**Scientist:** The target is cytochrome C from Rhodospirillales: MGAAGLLVLGTAGTSALQAQEPEFLLYGGKGQTQFLGCLNCSRFDKSSVWNKLGPHGSEFDEATIWSKTGVYGSQYSSLSPWHRHSTEAPEIRDRDGKSYGRFTRNQHGDRTKVESLLWILENYDYVIENLNDVRLEY

The starting minibinder is: MTIEEIIQALEELNRQQEELRIQFQAIARNTKAPREEGYAQADVIFAKSRPLTAQEEELMRQLPEKLAAAA

Here is the predicted structure of the unmutated complex.
């Protein structure tokens, strides 16, 4: 864990995107207690939804939003982001516990207003079809 | 390639990958453009990223072998 590397990234000229956004942590399931990963962490972070080999970025693990047959990844599961009508989709929080709304395709379900996260929700078919490419860019 | 050359190549690859990531983030935040335009721009970025990632993976495969040989 290299704290010095993080300090270097804090210099003037650092990407405004990194300086303006907290880590968006996803919590789902009944009671919103199942950690489902970090939506904007590096694809090398074990917590990241973009880490193909991690517990929250795999298409095959239980606590992942990418498992099409899983409780948290199926479009037919009320606990996944991808159900168009559910009101039980995961909640987005930062490390301080502040809520940024639900990560949900349901436009009427207290949905997040964070634009880059909305892009994923509004373009889910494209994202899932191109998931390995999208993982490299988030 | 020497160990030094591999590290320098990886640093250059990372710089190029970061530039592409910044371009993609701009597409993902432009909610007013037509989806088809955004997808076309994203496809161009993906086409540029794939060979960089393939090259990075190959260099990362070589590095443990060279470190082991130097020990």
């Amino acid at each position: 864990m290299g704290a010095a590397g993080l300090l270097v990234l804090g210099t003037a000229g650092t990407s405004a995107l990194q300086a303006q956004e907290p880590e968006f942590l996803l919590y789902g399931g009944k009671g919103q207690t199942q950690f489902l990963g970090c939506l904007n962490c590096s694809r090398f972070d074990k917590s990241s939804v973009w880490n193909k080999l991690g517990p929250h970025g795999s298409e095959f693990d239980e606590a992942t939003i990418w498992s099409k047959t899983g409780v948290y990844g199926s479009q037919y599961s009320s606990l996944s982001p991808w159900h168009r009508h559910s009101t039980e989709a995961p909640e987005i929080r930062d490390r301080d516990g502040k809520s940024y709304g639900r990560f949900t395709r349901n436009q009427h379900g207290d949905r997040t207003k964070v634009e880059s996260l909305l892009w994923i929700l509004e373009n889910y078919d494209y994202v899932i079809e191109n998931l390995n490419d999208v993982r490299l860019e988030y | 390639m020497t160990i030094e050359e591999i590290i320098q190549a990886l640093e250059e690859l990372n710089r190029q990958q970061e530039e592409l990531r910044i371009q993609f983030q701009a597409i993902a935040r432009n909610t007013k453009a037509p989806r088809e335009e955004g997808y076309a721009q994203a496809d161009v970025i993906f086409a540029k990223s794939r060979p960089l990632t393939a090259q990075e993976e190959e260099l990362m495969r070589q590095l443990p072998e060279k470190l082991a040989a130097a020990a």

All structures and binding effects here are computed predictions, not measurements.

The first step is Y39V. The binder's Y39, in helix 2, hydrogen-bonds to target N123 and rests against it and Y126. Does Y39V reduce binding?

**Colleague:** Yes, it reduces predicted binding. Valine keeps the contact with target Y126 but loses N123, probably because it is short and has no polar group.

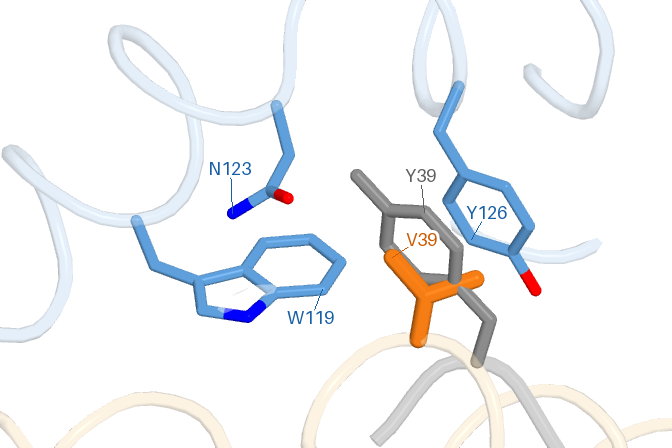
Y39V beside target W119, N123 and Y126, with the old side chain gray, the new one orange and target residues blue. Each close-up shows one of several predicted models, with close polar atoms joined by dashes; the text follows the consensus of the predictions, so the two can differ.

**Scientist:** In helix 2, R35 grazes target E122 and N123, while F46 lies against Y126, D133, V134 and E137. Is the R35Y+F46H variant worse at binding than the incumbent, still the starting design?

**Colleague:** Yes, it is predicted to be worse. The binder shifts, with Y35 hydrogen-bonding to target E122, and H46 to Y126, E137 and the D133 backbone. These bonds may not repay the loss of phenylalanine's nonpolar packing, though either substitution could be responsible.

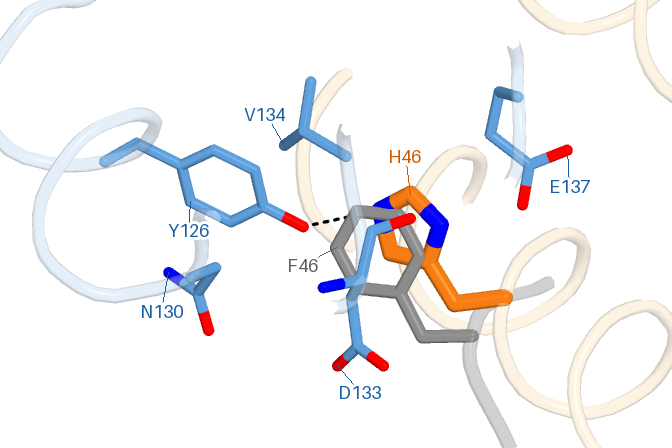
F46H among target Y126, D133, V134 and E137.

**Scientist:** R29, in helix 1, forms a salt bridge with target E21 and touches S116. R50, in helix 2, pairs with target D133. Is R29N+R50Y deleterious to binding?

**Colleague:** Yes, severely so in the prediction, which cannot place the binder reliably. Giving up two salt bridges is a plausible cause, but their separate costs are unknown.

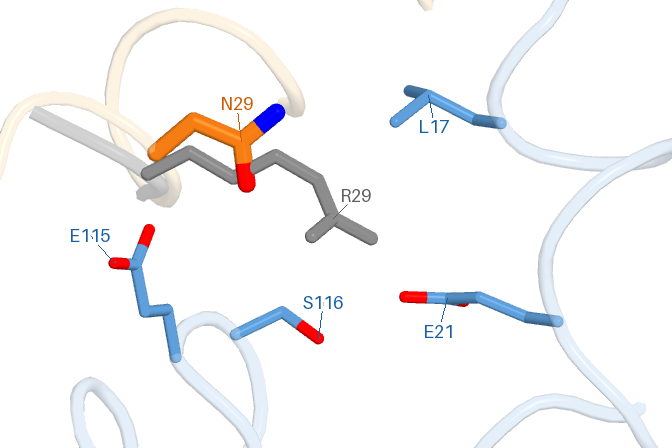
R29N overlaid on the incumbent's pose, near target E21, E115 and S116.

**Scientist:** F46I+R50K changes the ring on target Y126, D133, V134 and E137, and the arginine paired with D133. Does it reduce binding?

**Colleague:** Yes, modelled binding falls sharply, and the binder moves. K50 preserves the salt bridge, but I46 reaches only target D133. I suspect the branched side chain cannot cover what the flat ring does, although the two effects are not separated.

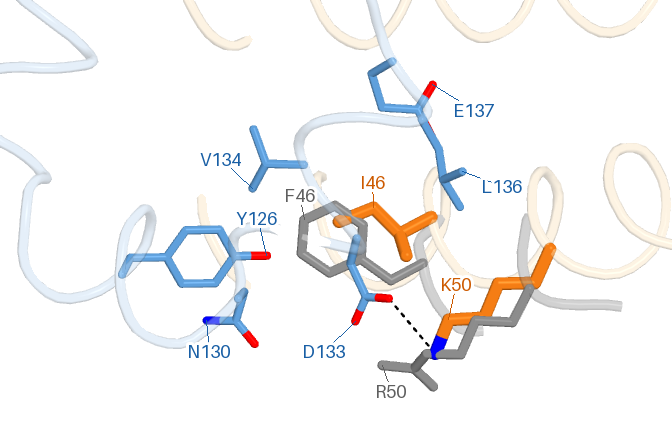
F46I+R50K near target Y126, D133, V134 and E137.

**Scientist:** F46 touches target E137, and S49, a helical turn away, hydrogen-bonds to it. Is F46K+S49R worse at binding than the incumbent?

**Colleague:** Yes, far worse by prediction, with no dependable bound arrangement. Positive charges might seem suited to target D133 and E137, but this patch probably also needs nonpolar coverage and a close fit.

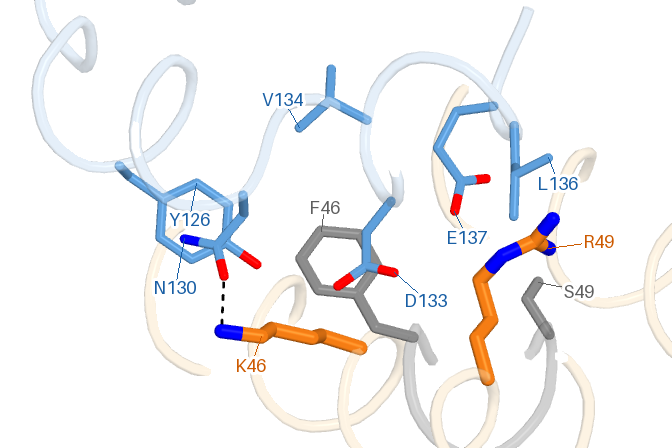
F46K+S49R near target Y126, D133, L136 and E137.

**Scientist:** R29G removes the side chain that meets target E21 and S116. Is it deleterious?

**Colleague:** No, it is predicted to be neutral, and the incumbent stays. G29 only brushes target E115, so the salt bridge to E21 appears dispensable. That casts more suspicion on R50Y in the earlier pair.

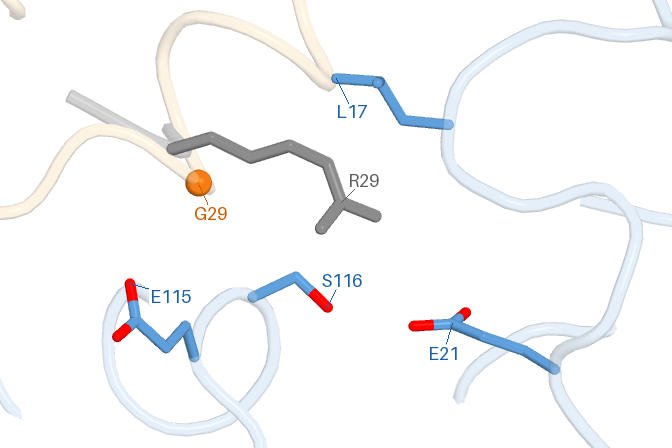
R29G near target E21, E115 and S116.

**Scientist:** F46Y adds a hydroxyl to the ring lying against target Y126, D133, V134 and E137. Does it reduce binding?

**Colleague:** Yes, it greatly reduces predicted binding, and no reliable complex emerges. This single substitution shows how sensitive the position is. The hydroxyl may not fit, or may be buried without a hydrogen-bond partner.

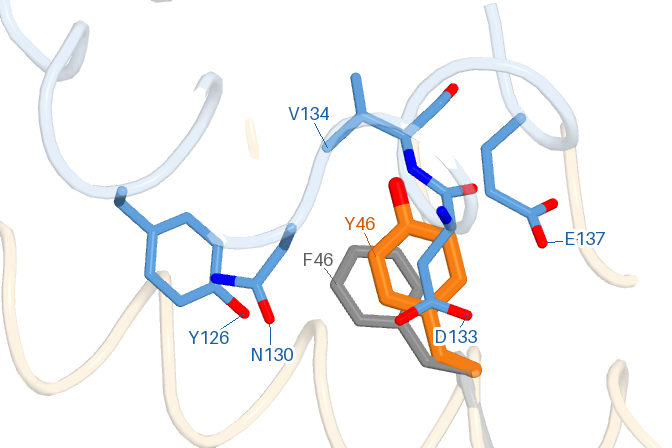
F46Y overlaid on the incumbent's pose, among target Y126, D133, V134 and E137.

**Scientist:** In helix 1, F24 nestles against target W119, E137 and Y138, while Q25 skims the last two. Is F24L+Q25I worse at binding than the incumbent?

**Colleague:** Yes, it is computed to be much worse, and its placement is uncertain. Leucine may poorly replace a ring beside two target aromatics, but Q25I could contribute too.

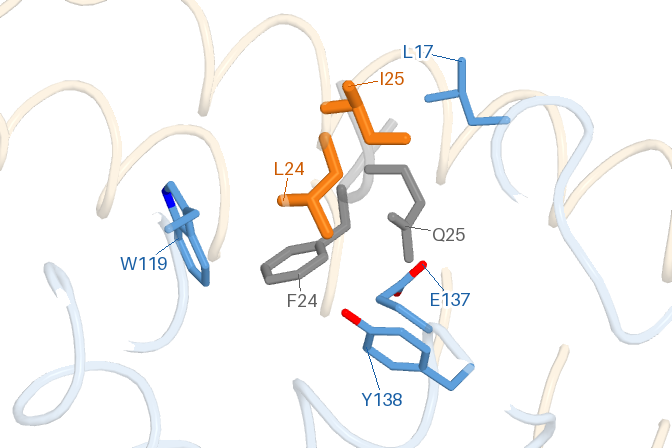
F24L+Q25I near target W119, E137 and Y138.

**Scientist:** Y39S+R50L replaces the tyrosine bonded to target N123 and the arginine paired with D133. Is it deleterious?

**Colleague:** Yes, the predicted loss is large, leaving no trustworthy structure to inspect. Serine offers little packing surface and leucine cannot form a salt bridge, so helix 2 may lose its hold in two places.

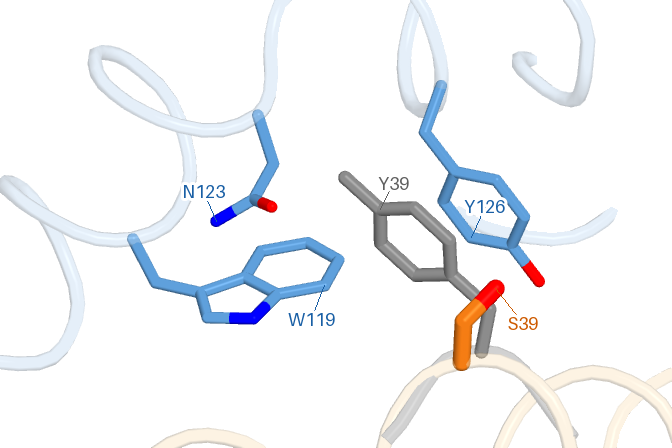
Y39S overlaid on the incumbent's pose, beside target W119, N123 and Y126.

**Scientist:** F24Y+F46D alters the ring by target W119 and Y138, and the one by Y126 and V134. Does it reduce binding?

**Colleague:** Yes, expected binding drops steeply, with no clear docking position. Aspartate would put negative charge beside target D133 and E137, inviting repulsion. The effect of F24Y alone remains unknown.

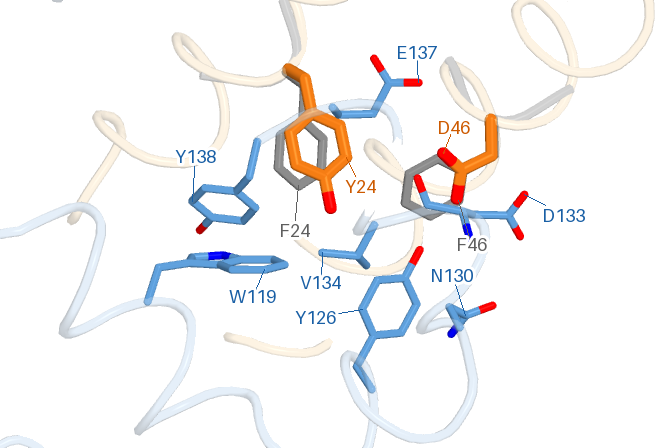
F24Y+F46D overlaid on the incumbent's pose, near target W119, Y126, D133 and E137.

**Scientist:** R29 contacts target E21 and S116, and Y39 contacts N123 and Y126. Is R29N+Y39H worse at binding than the incumbent?

**Colleague:** No, it is predicted to be better, and it becomes the incumbent. N29 only grazes target E115 and S116. H39 keeps the hydrogen bond to target N123 and the packing against Y126, adding a backbone hydrogen bond with Y126. Elsewhere, binder I27 meets target W119, and binder T31 hydrogen-bonds to E115. The smaller polar residues may let this region settle closer, though neither earns the credit alone.

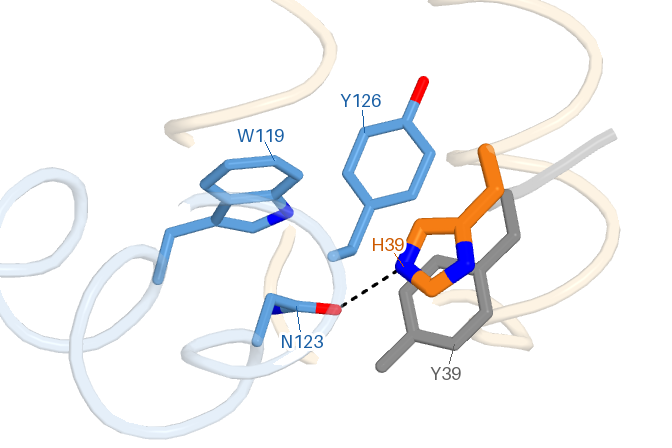
Y39H beside target W119, N123 and Y126.

**Scientist:** In this new incumbent, N29 makes only glancing contact with target E115 and S116. Is N29A deleterious?

**Colleague:** Yes, it is modelled as deleterious. A29 still brushes target E115, but the binder shifts, I27 leaves target W119, and T31 loses its hydrogen bonds to E115. Asparagine may help position the nearby binder loop. Its direct contacts don't explain the loss, and glycine is tolerated here in the starting design.

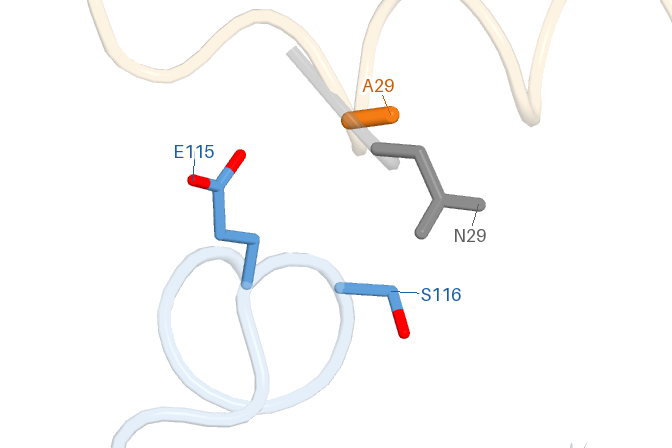
N29A near target E115 and S116.

**Scientist:** E18, in helix 1, touches target L9, and F46 still covers the patch around Y126 and V134. Does E18S+F46Y reduce binding?

**Colleague:** Yes, predicted binding is far weaker, and the binder has no assured placement. F46Y alone does the same to the starting design, so it probably suffices here. The contribution of E18S is unresolved.

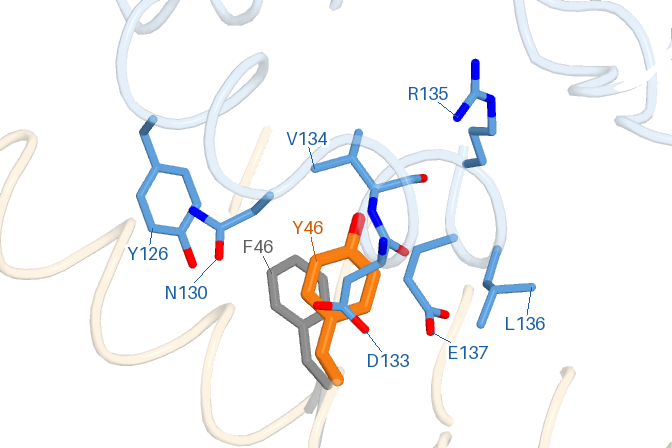
F46Y overlaid on the incumbent's pose, near target Y126, D133, V134 and E137.

**Scientist:** Also in helix 1, N14 has no consistent target contact, while R21 leans on target E137 and hydrogen-bonds to the backbones of E137 and Y138. Is N14W+R21Y worse at binding than the incumbent?

**Colleague:** Yes, far worse as computed, without a convincing complex. Tyrosine lacks arginine's flexible reach and multiple hydrogen-bond donors, which may matter here. The bulky tryptophan could also interfere.

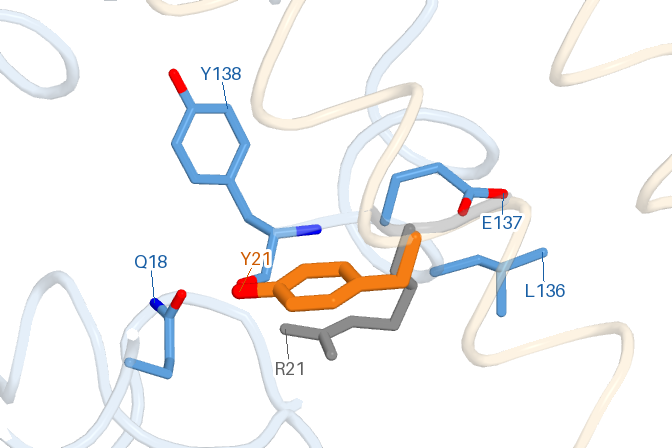
R21Y overlaid on the incumbent's pose, near target L136, E137 and Y138.

**Scientist:** E56, in helix 2, pairs with target R43 in the starting design but has no stable partner in the incumbent. Is E56F deleterious?

**Colleague:** No, it is predicted to be advantageous, and it is carried forward. F56 only lightly touches target L9. Meanwhile, binder Q17 gains hydrogen bonds to target E137 and the L136 backbone, and binder R35 settles against E122, although R21 loses its bond to the target's Y138 backbone. A nonpolar ring may suit the neighborhood of L9, but so faint a contact hardly explains the gain, which could be indirect.

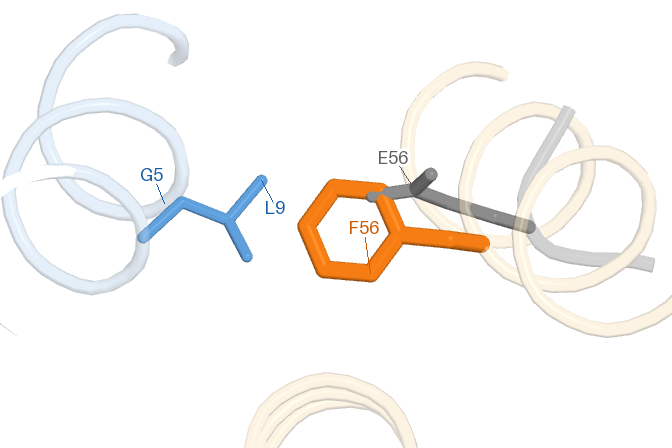
E56F near target G5 and L9.

**Scientist:** I45, in helix 2, rests against target E137. Does I45R reduce binding?

**Colleague:** Yes, it reduces modelled binding greatly. Despite its opposite charge, R45 scarcely contacts target E137. Binder Q17 loses its bond to E137, and I27 and A28 lose contact with target W119 and S116, respectively. Compact nonpolar packing seems more useful here than a possible salt bridge.

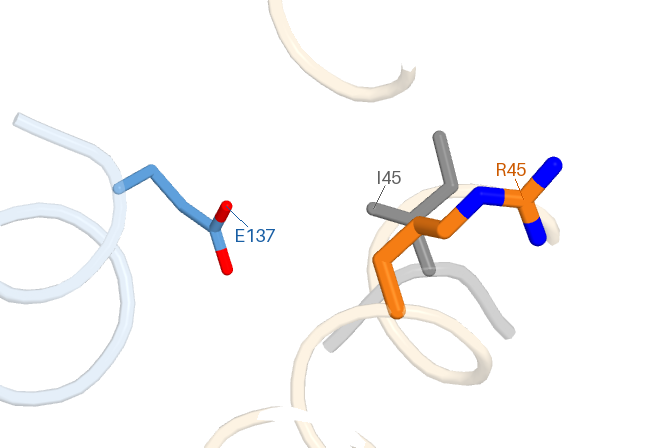
I45R beside target E137.

**Scientist:** F46 retains its usual partners, and S49 now touches target L136 as well as bonding to E137. Is F46Q+S49Y worse at binding than the incumbent?

**Colleague:** Yes, much worse in the prediction, with the bound geometry unresolved. Glutamine gives up the nonpolar ring, and tyrosine may crowd a space that fits serine. Either could account for the loss.

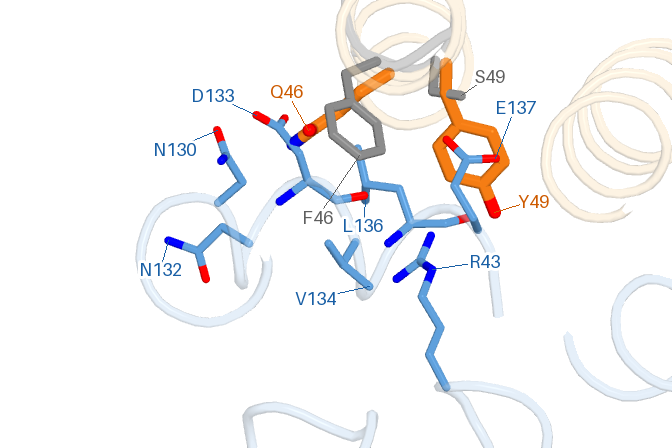
F46Q+S49Y overlaid on the incumbent's pose, near target D133, V134, L136 and E137.

**Scientist:** I27, in helix 1, lies against target W119, and H39 engages N123 and Y126. Is I27H+H39S deleterious?

**Colleague:** Yes, it is predicted to be strongly deleterious. H27 stays against target W119 and adds a hydrogen bond to it. S39 keeps its contacts with target Y126 but loses N123, while binder T31 loses one bond to E115 and its packing against W119. Losing N123 echoes Y39V and may matter, but so may the added polarity at position 27.

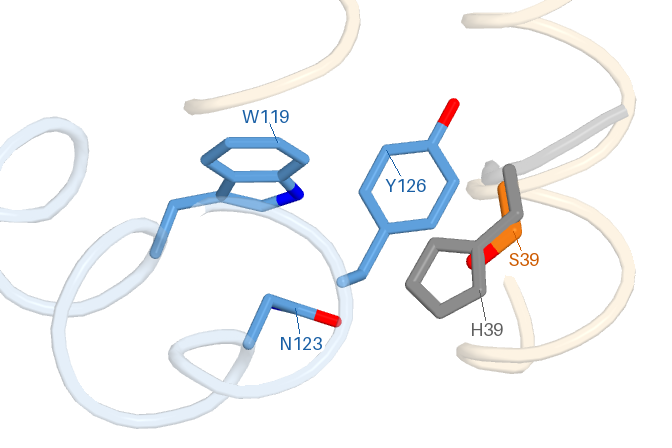
H39S beside target W119, N123 and Y126.

**Scientist:** Which design is best overall?

**Colleague:** The one carrying R29N+Y39H+E56F, which is predicted to bind far better than the start and has a confidently modelled interface: MTIEEIIQALEELNRQQEELRIQFQAIANNTKAPREEGHAQADVIFAKSRPLTAQFEELMRQLPEKLAAAA

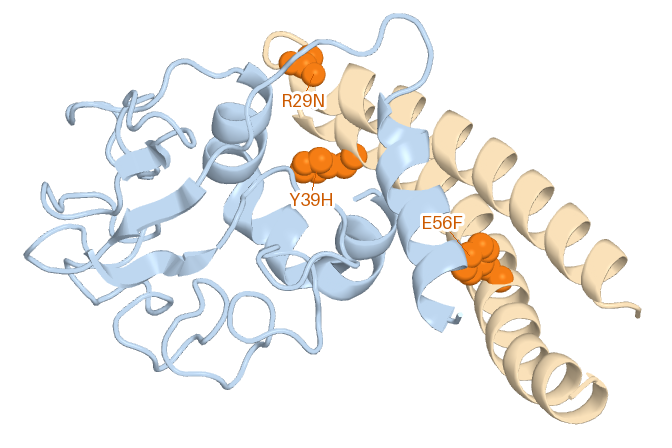
The final complex, with the target pale blue, the binder pale orange and the side chains of R29N+Y39H+E56F as orange spheres.

**Scientist:** What does this target want from a binder?

**Colleague:** The predictions favor two phenylalanines at the core: F46 against target Y126, D133, V134 and E137, and F24 against W119, E137 and Y138. Every variant replacing F46 fares worse, even with tyrosine alone, while the case for F24 rests on paired substitutions. Compact nonpolar side chains support them, with I45 on target E137 and I27 on W119.

Around that core, the favored design has polar partners: H39 for target N123, T31 for E115, Q17 and a small S49 for E137, and a positive R50 for D133. It keeps R21 beside target E137, and prefers asparagine to alanine at binder position 29 and phenylalanine to glutamate at 56, perhaps for indirect reasons.

The predictions argue against shrinking binder position 39 to valine or serine, making 46 polar, or trading nonpolar packing at 45 or 46 for positive charge just because the neighboring target residues are acidic.